A phenylalanine on a loop, just past a helical surface, is the landmark of this site on a DUF86 domain-containing protein from a Candidatus Lokiarchaeota archaeon. Our binder is a nanobody, numbered sequentially along its chain. All structures and binding effects here are computed, and only experiments could confirm them.

The target: MNMNRREQYQTKLNFITDKMHNLPENPNETESSIENFFQTIQTSIEASIEVIAMLCKDFDFEEGDMYANLDQLRAINVFSPEFVKEMRQLNAMRYLIRQKFTSTDENLLAEQKIVTIKILDEFVGRIDETISERLSHIK

The starting nanobody: QVQLVESGGGLVQAGGSLRLSCAASGFTHDILVMAWYRQAPGKEREWVAAIILFFKSIKYADSVKGRFTISRDNAKNTVYLQMNSLKPEDTAVYYCYVLSDYPYWGQGTQVTVSA

At the outset, the nanobody surrounds that phenylalanine, Phe101, with Val33, Tyr37, Trp47, Ala50, Ile52 and Tyr97. Its CDR3 loop lies against the target's Tyr67, Tyr95 and Leu96. Each variant builds on the running best, initially this design.

If we make Val33→Trp in CDR1, do we lose affinity? No, predicted affinity is about the same, and the starting design stays. Valine touches the target's Leu96 and Phe101, and tryptophan also reaches Tyr95 and Gln99. The binder's Tyr37 and Lys59 lose hydrogen bonds, however, which may offset the extra surface.

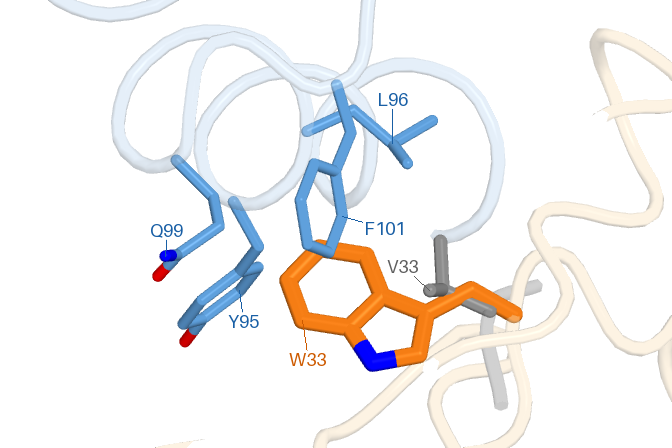
Val33→Trp near the target's Tyr95, Leu96, Gln99 and Phe101, with the old side chain gray, the new one orange and target residues blue. Here and below, any dashes link polar atoms that lie close in one sampled model; the discussion ignores those that don't recur across predictions.

Would you expect Tyr102→Arg in CDR3 to destabilise the complex? No, the complex is predicted to be more stable, and this becomes the running best. Both side chains rest against the target's Tyr67, but a hydrogen bond to its Asp65 becomes a salt bridge. That pairing may outweigh the repulsion from the target's nearby Arg88.

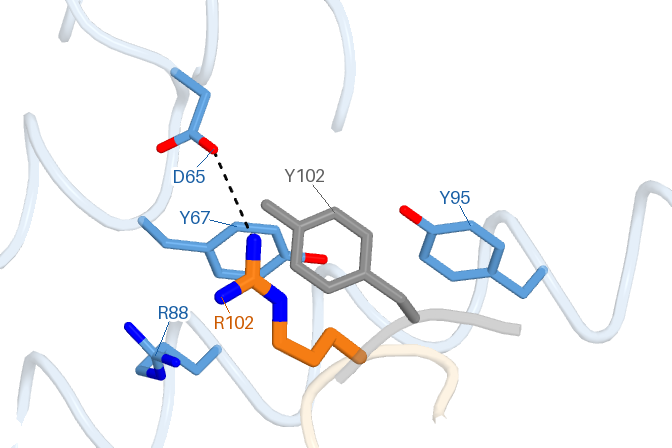
Tyr102→Arg with the target's Asp65, Tyr67, Arg88 and Tyr95.

If His29→Met and Asp30→Glu were made in CDR1, would binding suffer? No, modelled binding improves, and both are carried forward. Methionine keeps histidine's contact with the target's Lys85 but leaves Arg88. Glutamate, one carbon longer than aspartate, hydrogen-bonds to the target's Gln89, previously only brushed. Either mutation could be responsible.

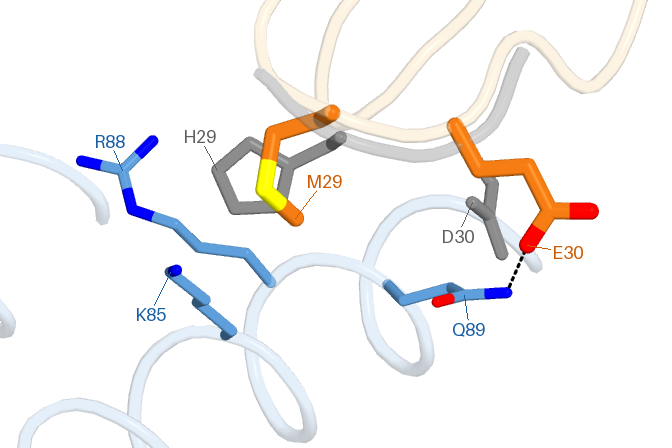
His29→Met and Asp30→Glu beside the target's Lys85, Arg88 and Gln89.

Does Ile52→Thr in CDR2 cost us affinity? Yes, predicted affinity falls sharply, so isoleucine stays. Both residues touch the target's Phe101, and the binder's Lys59 even regains a hydrogen bond, so the contacts alone don't explain the drop. Plausibly, a smaller side chain bearing a hydroxyl is a poor partner for this greasy ring.

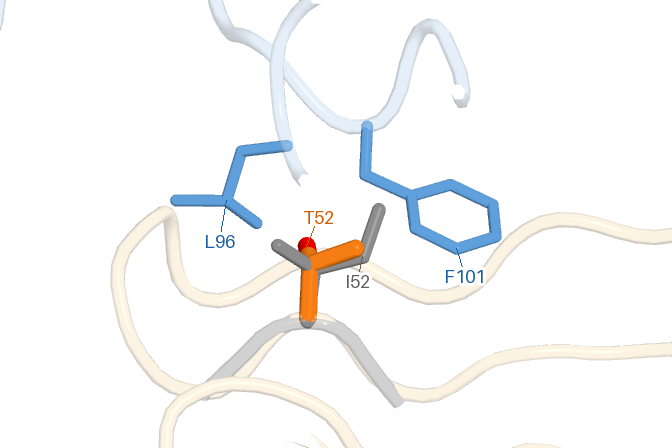
Ile52→Thr beside the target's Leu96 and Phe101.

Would Leu99→Ile in CDR3 destabilise the complex? No, computed stability barely changes, and the running best keeps its leucine. Both isomers offer a hydrocarbon surface to the target's Tyr95 and Leu96. Elsewhere, the binder's Leu32 and Val33 pick up contact with Leu96, while its Arg102 loses the salt bridge.

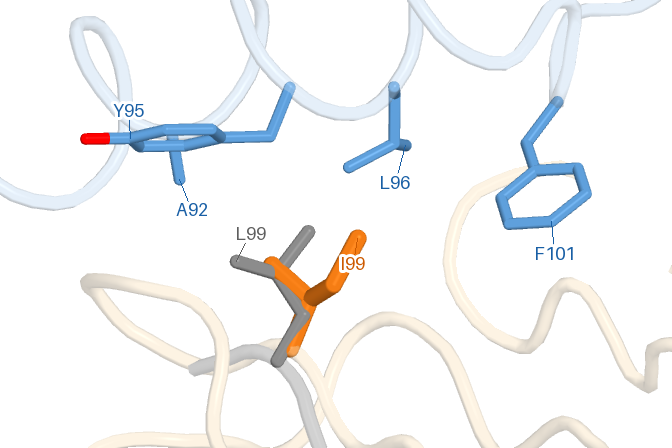
Leu99→Ile among the target's Ala92, Tyr95, Leu96 and Phe101.

Would binding suffer under Val33→Ser, Leu99→Met and Arg102→Ile together? Yes, the prediction is far worse, and the variant is dropped. The original residues meet the target's Phe101, its Tyr95 and Leu96, and its Asp65 and Tyr67, respectively. The mutant cannot be placed reliably on the target, so we can neither read its new contacts nor blame one mutation.

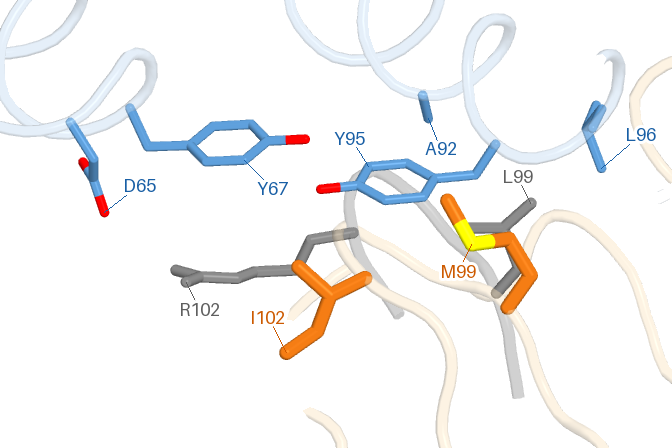
Leu99→Met and Arg102→Ile with the target's Asp65, Tyr67, Ala92, Tyr95 and Leu96.

If we make Phe54→Trp in CDR2, do we lose affinity? No, we gain predicted affinity and a new running best. Phenylalanine lies against the target's Met93, Leu96 and Gln112. Tryptophan trades Met93 for Gln89 and hydrogen-bonds to Gln112, which may help, since phenylalanine's ring has no donor. The salt bridge from the binder's Arg102 disappears, suggesting it is dispensable.

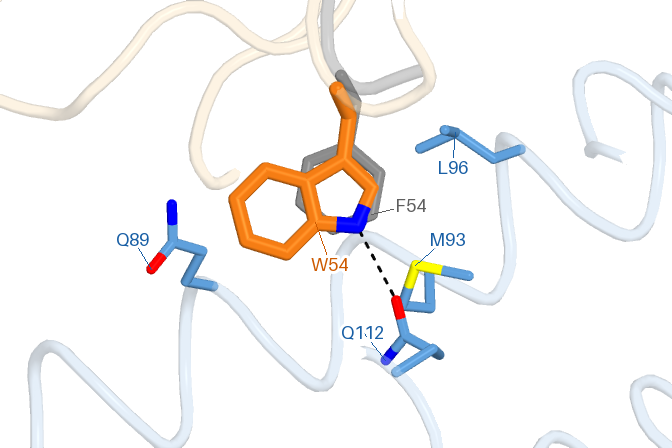
Phe54→Trp among the target's Gln89, Met93, Leu96 and Gln112.

Would you expect Met29→Tyr, Trp54→Phe and Leu99→Ile to destabilise the complex? No, modelled stability rises, and all three are kept. The nanobody shifts its pose, and position 29 moves from the target's Lys85 to Tyr67. The restored phenylalanine gives up the bond to Gln112 and sits against the target's Gln89 and Ala92, while isoleucine adds Ala92 to leucine's contacts. The binder's Tyr37 now hydrogen-bonds to the backbone of Gln99. Leu99→Ile was neutral alone and tryptophan had beaten phenylalanine, so the gain may depend on the tyrosine or on the new fit as a whole.

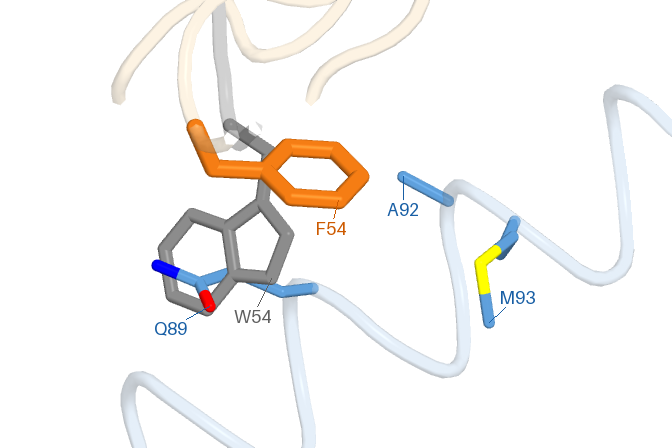
Trp54→Phe near the target's Gln89, Ala92 and Met93, with the old binder laid onto the new pose.

If Phe55→Glu in CDR2 and Ser100→Thr in CDR3 were made, would binding suffer? Yes, predicted binding weakens, and neither is kept. Phenylalanine nestles among the target's Met93, Leu108, Glu111, Gln112 and Val115, whereas glutamate only grazes Met93 and Gln112. A negative charge probably suits this partly greasy patch poorly, especially near Glu111. Threonine also loses serine's backbone hydrogen bond to the target's Tyr67, so the cost may be shared.

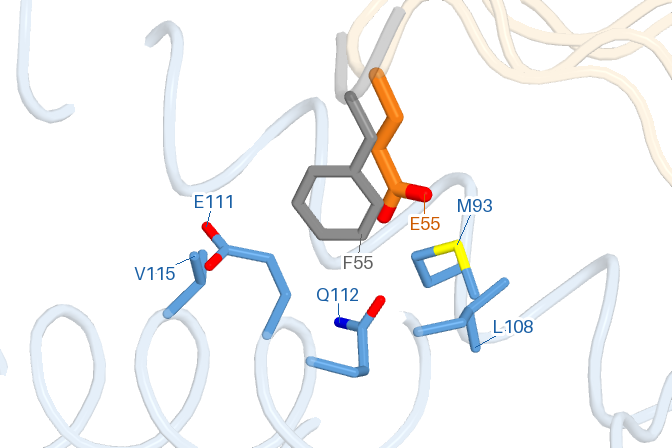
Phe55→Glu with the target's Met93, Leu108, Glu111, Gln112 and Val115.

Do we lose affinity with Asp101→Ser in CDR3? No, computed affinity is about level, and the running best stands. Serine keeps aspartate's contact with the target's Tyr67 and adds a backbone hydrogen bond to Asn91. The negative charge appears unnecessary here.

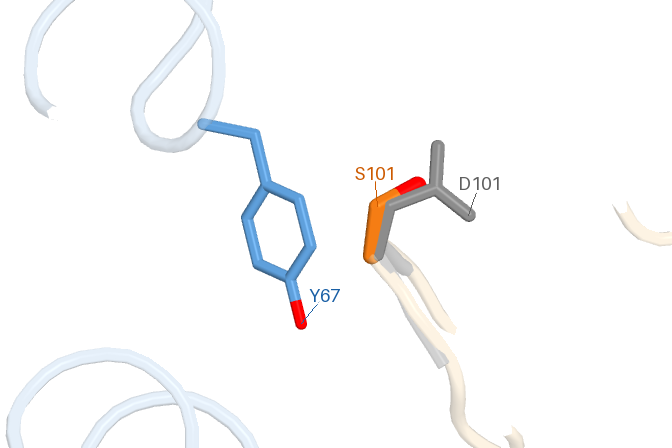
Asp101→Ser beside the target's Tyr67.

Should we expect Tyr97→Thr in CDR3 to destabilise the complex? No, predicted stability stays much the same, and tyrosine is retained. Its ring leans on the target's Gln99 and it hydrogen-bonds to the backbone of Tyr95, while threonine scarcely reaches Gln99. New contacts from the binder's Asp101 to Asn91 and from its Arg102 to Tyr95 may compensate.

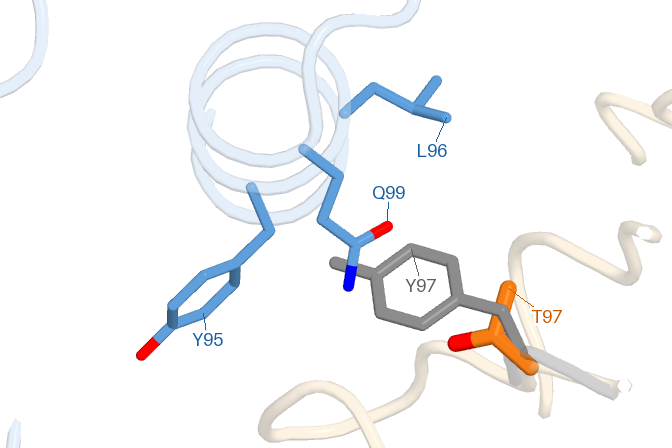
Tyr97→Thr near the target's Tyr95, Leu96 and Gln99.

With Tyr29→Glu and Ile99→Asn, would binding suffer? Yes, modelled binding is much weaker, and the pair is discarded. Glutamate leaves the target's Tyr67 to form a salt bridge with Arg88. Asparagine only skims the target's Ala92, where isoleucine also covered Tyr95 and Leu96. Losing that hydrophobic cover is a likely cause, though the two mutations aren't separated.

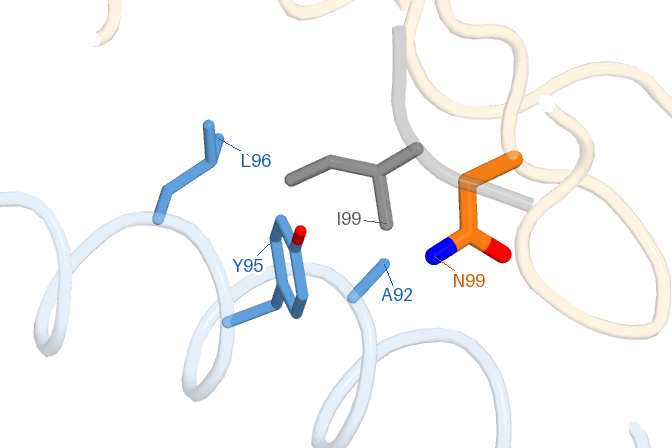
Ile99→Asn with the target's Ala92, Tyr95 and Leu96.

If we make Ser100→Trp and Asp101→Leu, does affinity fall? Yes, it is predicted to fall steeply, so the running best is unchanged. Tryptophan loses serine's backbone bond to the target's Tyr67 and makes only glancing contact with Ala92. Leucine bonds to Tyr67 through its own backbone and adds contact with Arg88. But the pose shifts, pulling the binder's Tyr29 off Tyr67 and its Tyr37 off Gln99. Perhaps this stretch of CDR3 cannot accommodate so much bulk.

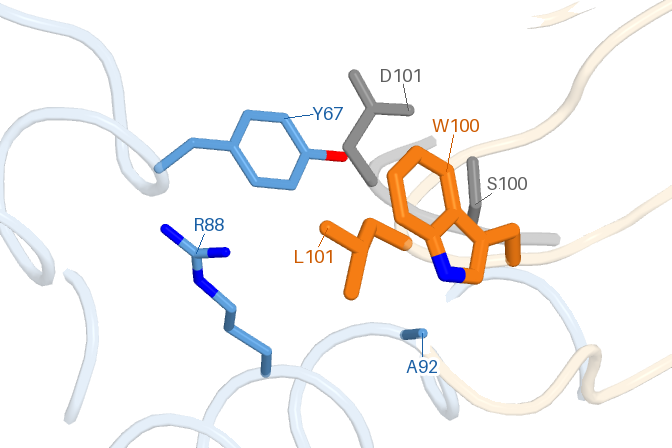
Ser100→Trp and Asp101→Leu near the target's Tyr67, Arg88 and Ala92.

Would Ile52→Asp, Ser57→Asn and Arg102→Gly destabilise the complex? Yes, computed stability drops a long way, and none is carried forward. Isoleucine spans the target's Leu96, Phe101 and Leu108, but aspartate keeps only Leu96. Asparagine sits closer against Leu108 than serine did, and glycine, like arginine, hardly meets Tyr95. A charge among hydrophobic residues is the leading suspect, given how threonine fared at position 52, although the other mutations may contribute.

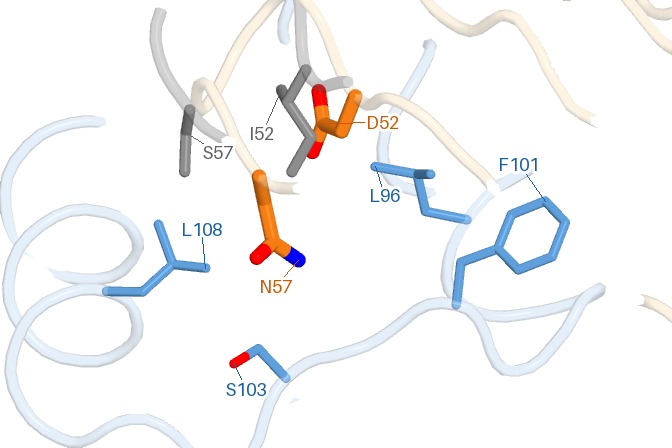
Ile52→Asp and Ser57→Asn with the target's Leu96, Phe101, Ser103 and Leu108.

If Tyr29→Val and Pro103→Met were made, would binding suffer? Yes, predicted binding suffers badly, and the running best stays. Valine meets the target's Gln89 instead of Tyr67, while methionine keeps proline's contact with Tyr95. The pose moves, and the binder's Tyr37 lets go of Gln99. The lost aromatic contact could be responsible, as could losing proline's stiffening of CDR3.

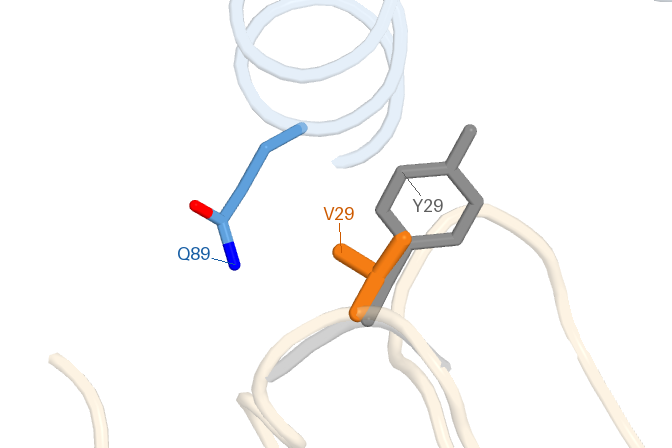
Tyr29→Val beside the target's Gln89, with the old binder laid onto the new pose.

The best design overall carries His29→Tyr, Asp30→Glu, Leu99→Ile and Tyr102→Arg. It is predicted to bind far better than the start, with a confidently modelled interface.

Its sequence: QVQLVESGGGLVQAGGSLRLSCAASGFTYEILVMAWYRQAPGKEREWVAAIILFFKSIKYADSVKGRFTISRDNAKNTVYLQMNSLKPEDTAVYYCYVISDRPYWGQGTQVTVSA

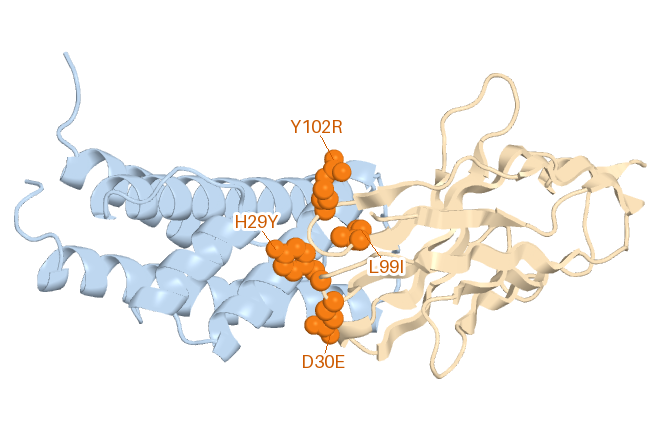
The final complex, with the target pale blue, the binder pale orange and side chains that differ from the start as orange spheres.

So what does this target want? The predictions favor hydrophobic cover for its Phe101 and the neighbouring helices. The clearest case is the binder's Ile52, which touches Leu96, Phe101 and Leu108, with Trp47 and Ala50 also lining Phe101. They also favor leucine or isoleucine at binder position 99, against Tyr95 and Leu96, and aromatic rings at 54 and 55. With less certainty, they favor the binder's Tyr29 and a small Ser100 against the target's Tyr67, and its Tyr37 bonded to the backbone of Gln99.

Binder positions 33, 97 and 101 each tolerate a single substitution with little predicted change. The things to avoid are polar or charged residues at 52 and probably at 55 and 99, along with added bulk at 100 and 101 together. In these models, a new salt bridge at the edge does not rescue a variant that gives up hydrophobic contact at the centre.